User: The target is a bacterial putative tRNA (cytidine(34)-2'-O)-methyltransferase: MTINVVLYQPEIPANTGNIARTCAATDTKLHLIRPLGFSTDDKMLRRAGLDYWQYVDITYYDSIEAFFEQTDGTYYLLTKFGSKTHTSQDFTDTNENHYFIFGKETTGLPGWVKDKYENTALRIPMNDNVRALNLSNTAAILIYEALRQQNYPGLS

The starting nanobody, numbered sequentially along its chain, is: QVQLQESGGGLVQAGGSLRLSCAASGTTYSIDYMGWYRQAPGKERELVASISIDGEPFYADSVKGRFTISRDNAKNTVYLQMNSLKPEDTAVYYCAVYIPRKDGLYEYDLYWGQGTQVTVSS

This is the structural model for those sequences.
Amino acid sequence: MTINVVLYQPEIPANTGNIARTCAATDTKLHLIRPLGFSTDDKMLRRAGLDYWQYVDITYYDSIEAFFEQTDGTYYLLTKFGSKTHTSQDFTDTNENHYFIFGKETTGLPGWVKDKYENTALRIPMNDNVRALNLSNTAAILIYEALRQQNYPGLS
Amino acid sequence: QVQLQESGGGLVQAGGSLRLSCAASGTTYSIDYMGWYRQAPGKERELVASISIDGEPFYADSVKGRFTISRDNAKNTVYLQMNSLKPEDTAVYYCAVYIPRKDGLYEYDLYWGQGTQVTVSS
Repeated sequence: MTINVVLYQPEIPANTGNIARTCAATDTKLHLIRPLGFSTDDKMLRRAGLDYWQYVDITYYDSIEAFFEQTDGTYYLLTKFGSKTHTSQDFTDTNENHYFIFGKETTGLPGWVKDKYENTALRIPMNDNVRALNLSNTAAILIYEALRQQNYPGLS
Repeated sequence: QVQLQESGGGLVQAGGSLRLSCAASGTTYSIDYMGWYRQAPGKERELVASISIDGEPFYADSVKGRFTISRDNAKNTVYLQMNSLKPEDTAVYYCAVYIPRKDGLYEYDLYWGQGTQVTVSS
């Protein structure tokens, strides 16, 4: 699988847990950039999601700079005002690593990251009836759009 | 203007109990998450417990089984029942609320209370 979810300094445990479950179900790689806003003690993580945590390929990084240094591929930001809709981007290349990068639930991504990857910033179309979407829902939408384009490799 | 009013802190003997409360006012928008953080001297602020608008709780491993979080959505109030208190629970406890940000895709505005001291003596 060439689909990767990256969480920059996540703050809300439920979001990270729900995203991890989706990653387990889809063979999506999960990248967690420290610091996290909650403890990731093995006992707590195992109790909260023991039936699927063993199936998640999780990598931790001490900084977003370390993440970029240790990885290679195409990086997409998820923002309210991204220049492209999530469906307009081509994810069909299964030999390319696709990284969907999500910022903190409170402050989003660092400014230099937003500036550098502005051209691959994606938005999910929505109306005005709500102020925001839940982070874990936005991750799931992106994961399954990429899977849809790849025709669900290894999934039934 | 969002305002948080905390109460219930104090001094208690080890093994005792305290109940913290925090009422949020000044918003007509949903408060998707409410929670309690704590900060002991010389340590970083850490999440103790949080609870979603649907009542789904999360607990730090260090307090699980001893602390219970609950919320009253009609009053926009969150509670932390702290039982079997230990000296290592001594900290300033901060109420926190997460309200969806208007200009974000998934971001929240985060609001903090001023903190309430909990001291557990041995």

Expert: All structures and binding effects here are computed predictions, not measurements.

User: Take F to G at position 58, G to A at 104 and Y to F at 108. Stronger binder, weaker binder or no change?

Expert: A weaker binder, as predicted. In CDR2, F58 rests against target P13 and M44, contacts that glycine loses. The binder's D61 salt bridge to target R47 and its E107 contact with target E105 also go. In CDR3, A104 remains peripheral and F108 keeps the tyrosine's contacts. Losing the ring at 58 is a plausible cause, though not isolated.

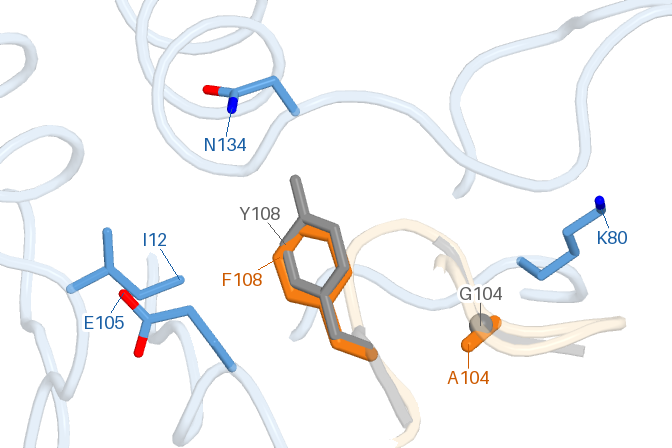
Y to F at 108 and G to A at 104 near target I12, K80 and E105, with old side chains gray, new ones orange and target residues blue. These views use one predicted model apiece and draw its polar contacts as dashes; some don't hold up in repeat predictions, and the text doesn't count them.

User: What do R to Y at position 101 and Y to N at 106 do to binding?

Expert: They greatly weaken predicted binding. In CDR3, R101 hydrogen-bonds to the backbone of target T106, while Y106 lies against target F102, G103 and L135 and bonds to the G103 backbone. The mutant docks differently, with Y101 finding no lasting partner and N106 only grazing target N18 and N137.

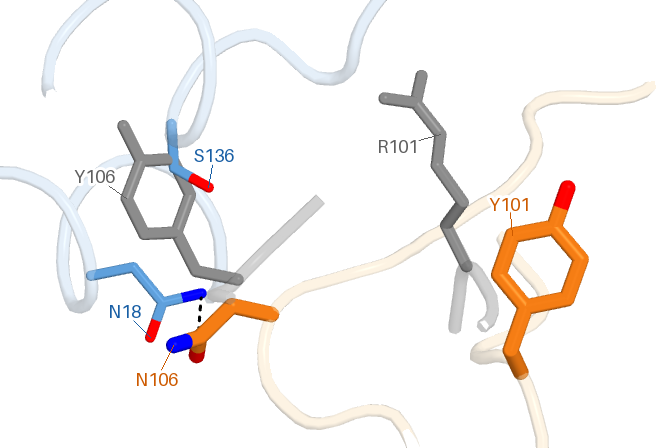
Y to N at 106 and R to Y at 101 with target N18 and S136, the old binder overlaid on the new pose.

User: Does Y to L at position 106, alone, disrupt association?

Expert: Yes, severely in the prediction, leaving no reliable docking. Leucine is hydrophobic but lacks tyrosine's reach and hydroxyl, which suggests that this site wants both nonpolar bulk and a bond to the target G103 backbone.

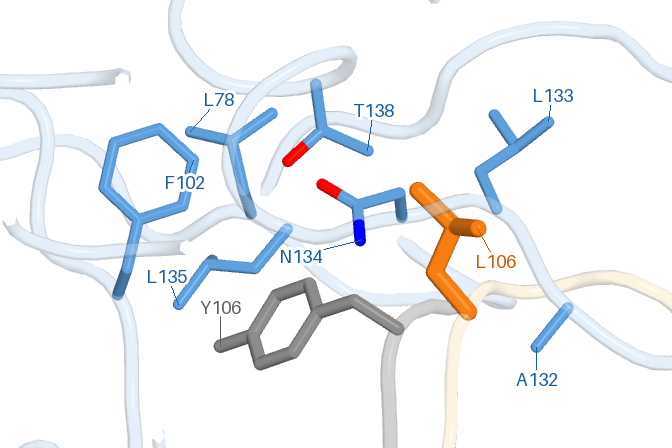
Y to L at 106 among target L78, F102 and L135, overlaid on the incumbent's pose.

User: Which way does affinity move with R to E at position 101, L to V at 105 and Y to A at 108?

Expert: Sharply downward in the prediction, with no dependable pose. In the incumbent, CDR3's L105 nestles among target L78, T79, K80, L133 and T138, and Y108 leans on target I12 and E105. Both shrink while 101 reverses its charge, so the blame cannot be divided.

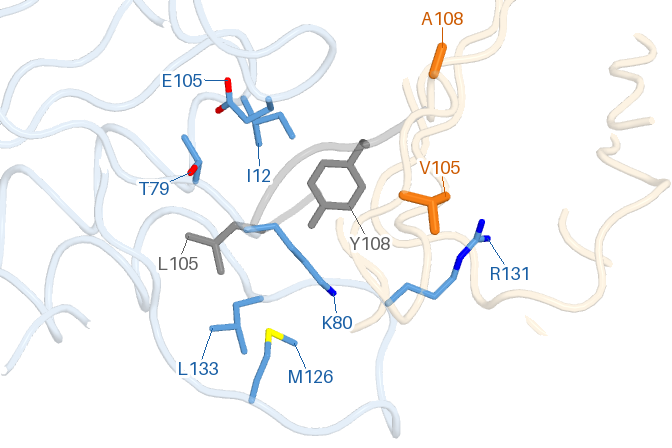
L to V at 105 and Y to A at 108 near target I12, K80 and L133, overlaid on the incumbent's pose.

User: How would you class F to L at position 58 with L to G at 105: stronger, weaker or unchanged?

Expert: Much weaker, by prediction, and the binding mode is uncertain. Glycine could still form L105's backbone hydrogen bond with target L133, but it has nothing to fill the surrounding pocket. The ring over target P13 and M44 goes too, so either loss may matter.

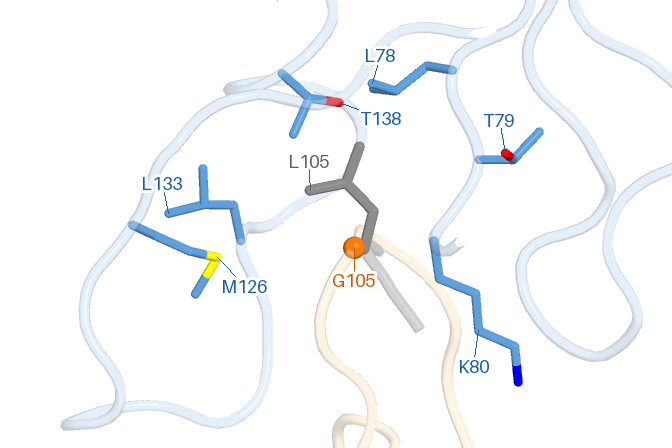
L to G at 105 with target L78, T79, K80, L133 and T138.

User: What happens to binding with Y to L at position 59, L to F at 105 and Y to P at 106?

Expert: It is predicted to weaken greatly, with no trustworthy docking. Y59, in CDR2, only brushes target M44. Phenylalanine may crowd the leucine's pocket, and proline removes the bond to target G103 while constraining the loop. Since replacing Y106 is damaging by itself, this says little about the other changes.

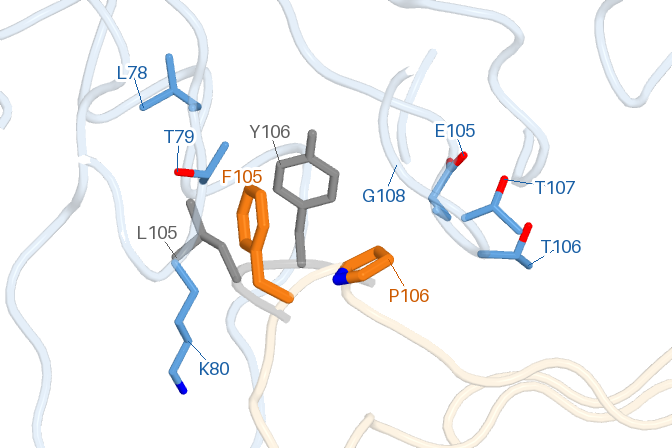
Y to P at 106 and L to F at 105 near target L78, K80 and E105, overlaid on the incumbent's pose.

User: Do R to S at position 101 and E to G at 107 disrupt association?

Expert: Yes, the predicted disruption is large, and no pose is convincing. Serine is probably too short to reach the target T106 backbone as arginine does. Glycine removes the CDR3 side chain that touches target E105 and may loosen the loop.

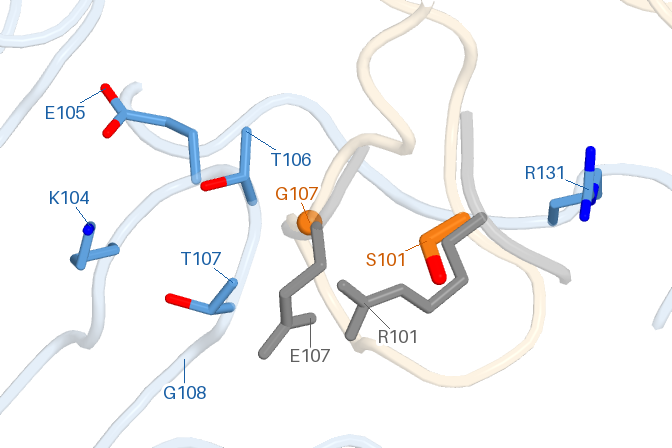
E to G at 107 and R to S at 101 beside target K104, E105 and T106.

User: Where does affinity go with Y to F at position 98 and R to K at 101?

Expert: Upward in the prediction, making this mutant the incumbent. In CDR3, F98 covers target I12 and T106 as tyrosine does, so the hydroxyl appears dispensable. K101 stays long and positive and keeps the bond to the target T106 backbone. These unchanged contacts do not explain the gain.

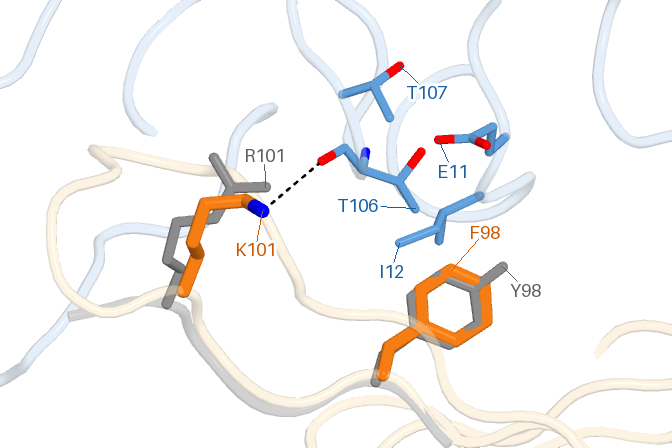
Y to F at 98 and R to K at 101 with target E11, I12 and T106.

User: Sort Y to W at position 33 with K to D at 102: stronger, weaker or no change?

Expert: Weaker, the prediction says. In the incumbent, CDR1's Y33 touches target I12 and hydrogen-bonds to target N15 and N134. Tryptophan keeps I12 and reaches A14 but loses those bonds. In CDR3, D102 adds a salt bridge to its contact with target R131, while binder P100 stops nestling against that arginine. The lost hydrogen bonds may outweigh the new charge pair.

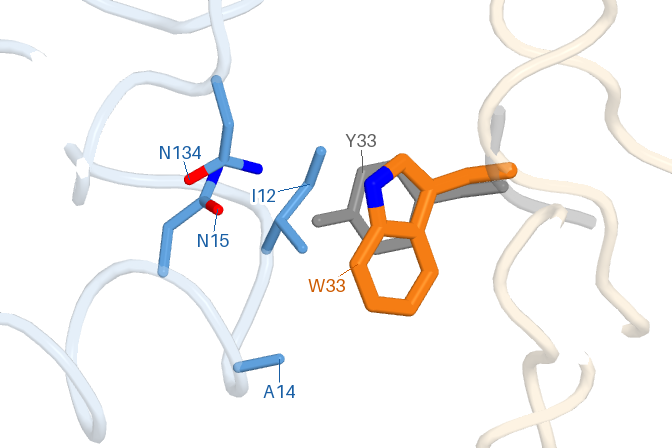
Y to W at 33 with target I12, A14, N15 and N134.

User: What does K to P at position 101 do to binding?

Expert: It greatly weakens modelled binding. The bond to target T106 disappears, P101 holds no stable contact, and the binder docks differently. Following binder P100, another proline may force CDR3 into an unsuitable shape.

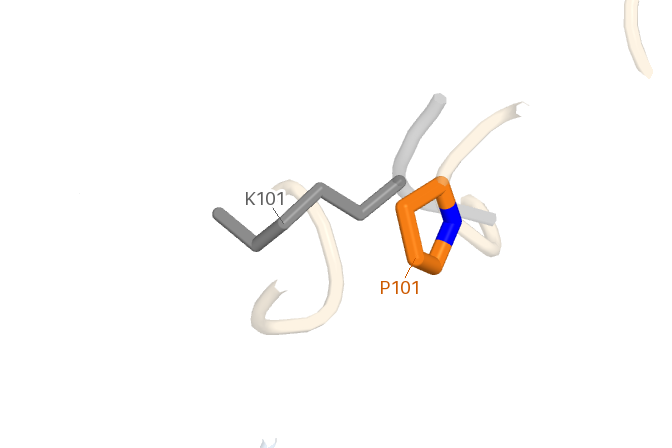
K to P at 101, the old binder overlaid on the new pose, with no target residue near enough to draw.

User: Is association disrupted by G to S at position 104, Y to Q at 108 and L to R at 110?

Expert: No, it is predicted to be promoted, and this becomes the incumbent. At the end of CDR3, R110 keeps leucine's contact with target T106 and adds a salt bridge to target E11. Q108 gives up target I12 but retains the backbone bond with target E105, and S104 stays peripheral. Binder F58 gains target F38, L105 trades side-chain contact with target L133 for I124, and P100 eases off target R131. The salt bridge is a likely contributor, though not isolated.

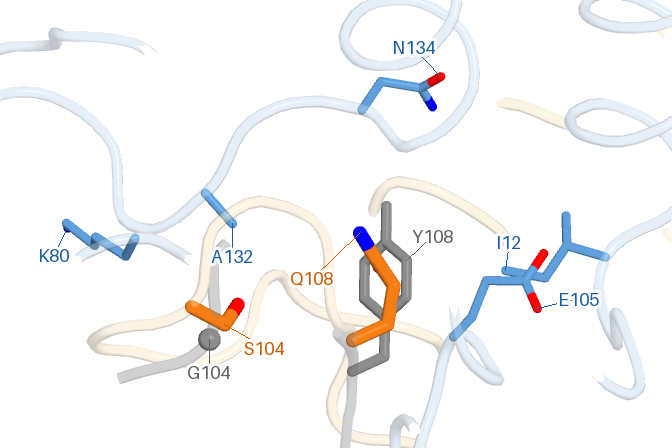
Y to Q at 108 and G to S at 104 near target I12, K80 and E105.

User: Which direction does affinity take with Y to F at position 33, Y to D at 106 and R to Y at 110?

Expert: Steeply downward in the prediction, without a credible pose. F33 lacks the hydroxyl for target N15 and N134, D106 would bring charge to the nonpolar site at target F102 and L135, and Y110 cannot form a salt bridge with target E11. Any of these could contribute.

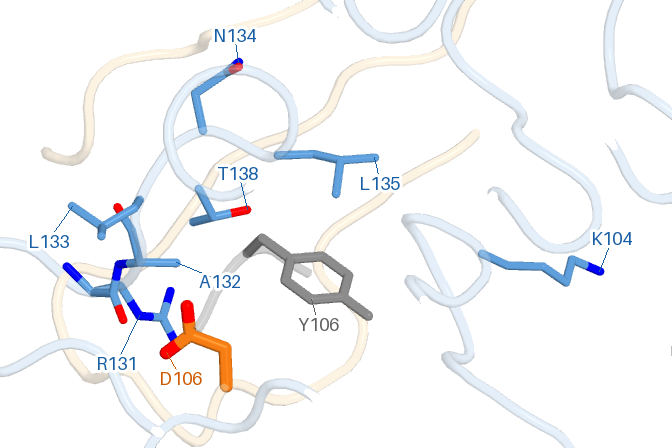
Y to D at 106 near target L133, N134 and L135, overlaid on the incumbent's pose.

User: Into which bin go Y to L at position 106 and R to K at 110: stronger, weaker or unchanged?

Expert: A much weaker predicted binder. L106 fits against target L78, F102, L135 and T138, but the bond to target G103 is gone. K110 still touches target T106 yet misses the E11 salt bridge despite its charge. Binder D103 also leaves target F81, and L105 shifts from target I124 and T138 toward L133. Added contacts with target R131 apparently do not compensate.

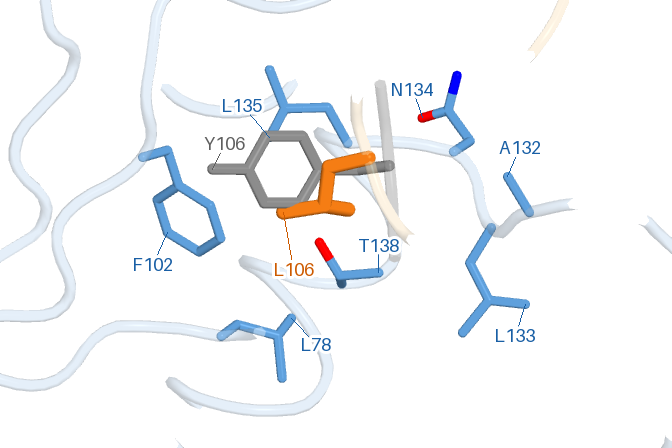
Y to L at 106 with target L78, F102, L135 and T138.

User: How do F to Y at position 58 and Y to I at 106 affect binding?

Expert: Predicted binding weakens greatly. Y58 keeps target P13 and F38 and bonds to the target S39 backbone, but loses M44. I106 touches target F102, L135 and T138 without bonding to G103, and binder D103 and L105 shift as in the previous mutant. The repetition suggests that tyrosine helps seat the surrounding loop.

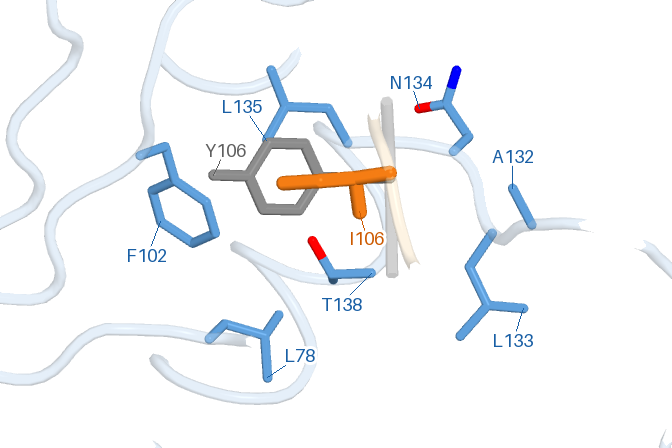
Y to I at 106 with target F102, L135 and T138.

User: Do P to A at position 100 and Y to L at 106 disrupt association?

Expert: Yes, severely according to the prediction, and docking is unresolved. P100, in CDR3, bonds to target R131 through its backbone, which alanine could also do, though with less rigidity. Leucine at 106 is already costly alone in the starting design, so alanine's share is unknown.

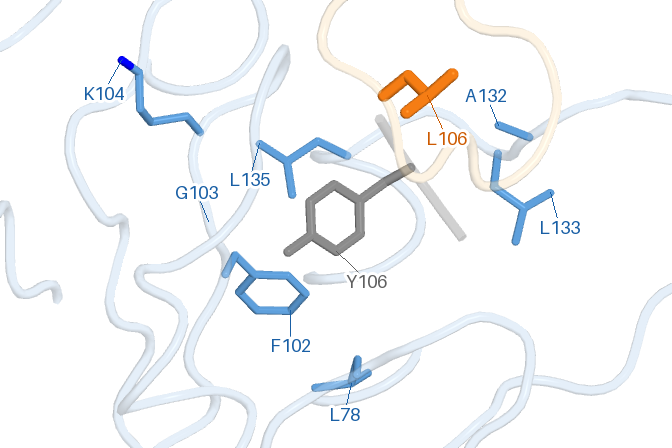
Y to L at 106 near target F102, G103 and L135, overlaid on the incumbent's pose.

User: Which way does affinity move with E to H at position 107?

Expert: Upward, as computed, and this mutant becomes the incumbent. Glutamate merely lies against target E105, another acid, whereas histidine hydrogen-bonds to the backbone of target K104 and E105. Those bonds, and perhaps relief from charge repulsion, likely explain the gain. Binder K101 loses its bond to target T106, so that bond appears dispensable here.

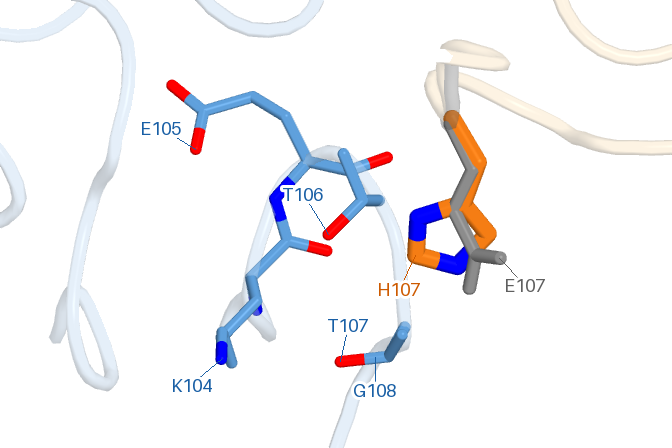
E to H at 107 with target K104, E105 and T106.

User: Stronger, weaker or no change for D to Y at position 103 with R to F at 110?

Expert: Much weaker in the prediction, with no reliable pose. D103, in CDR3, sits against target F81, where tyrosine may be too bulky. Phenylalanine at 110 cannot keep the salt bridge to target E11. Neither effect is isolated.

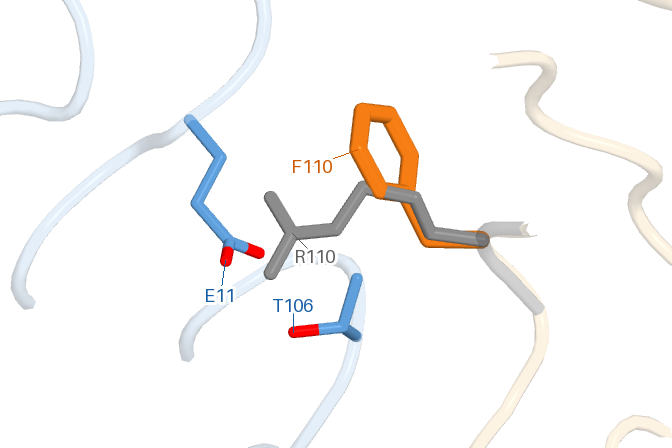
R to F at 110 with target E11 and T106, overlaid on the incumbent's pose.

User: Which design is best overall?

Expert: The incumbent, with a confidently modelled interface and far better predicted binding than the start. It carries Y to F at 98, R to K at 101, G to S at 104, E to H at 107, Y to Q at 108 and L to R at 110.

Its sequence is: QVQLQESGGGLVQAGGSLRLSCAASGTTYSIDYMGWYRQAPGKERELVASISIDGEPFYADSVKGRFTISRDNAKNTVYLQMNSLKPEDTAVYYCAVFIPKKDSLYHQDRYWGQGTQVTVSS

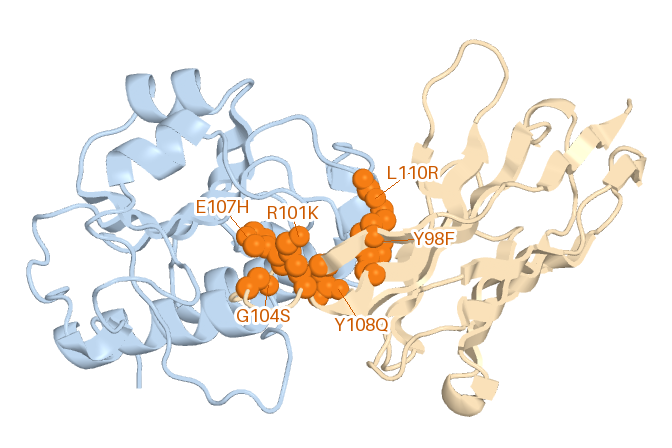
The whole final complex, target pale blue and binder pale orange, with side chains that differ from the start as orange spheres.

User: What does this target want from a binder?

Expert: The predictions favor a CDR3 anchored by L105, in the pocket around target L78, K80 and T138, and Y106, against target F102 and L135 with a hydrogen bond to the G103 backbone. Evidence is firmest for Y106, since L105 only changes alongside other residues. Histidine at binder 107 suits the backbone of target K104 and E105, and arginine at 110 pairs with target E11. Position 108 bonds through its backbone and needs no ring.

Around this core, the favored designs keep aromatic rings at 58 and 98, over target P13 and I12 respectively, and tyrosine at 33 for target N15 and N134. They also keep a long, positive side chain at 101, and salt bridges from D61 to target R47 and D109 to target R131.

The predictions argue against replacing Y106, even with another hydrophobic residue, and against proline at 101. More tentatively, they disfavor resizing L105, removing the ring at 58 or the hydroxyl at 33, and giving up R110, even for lysine.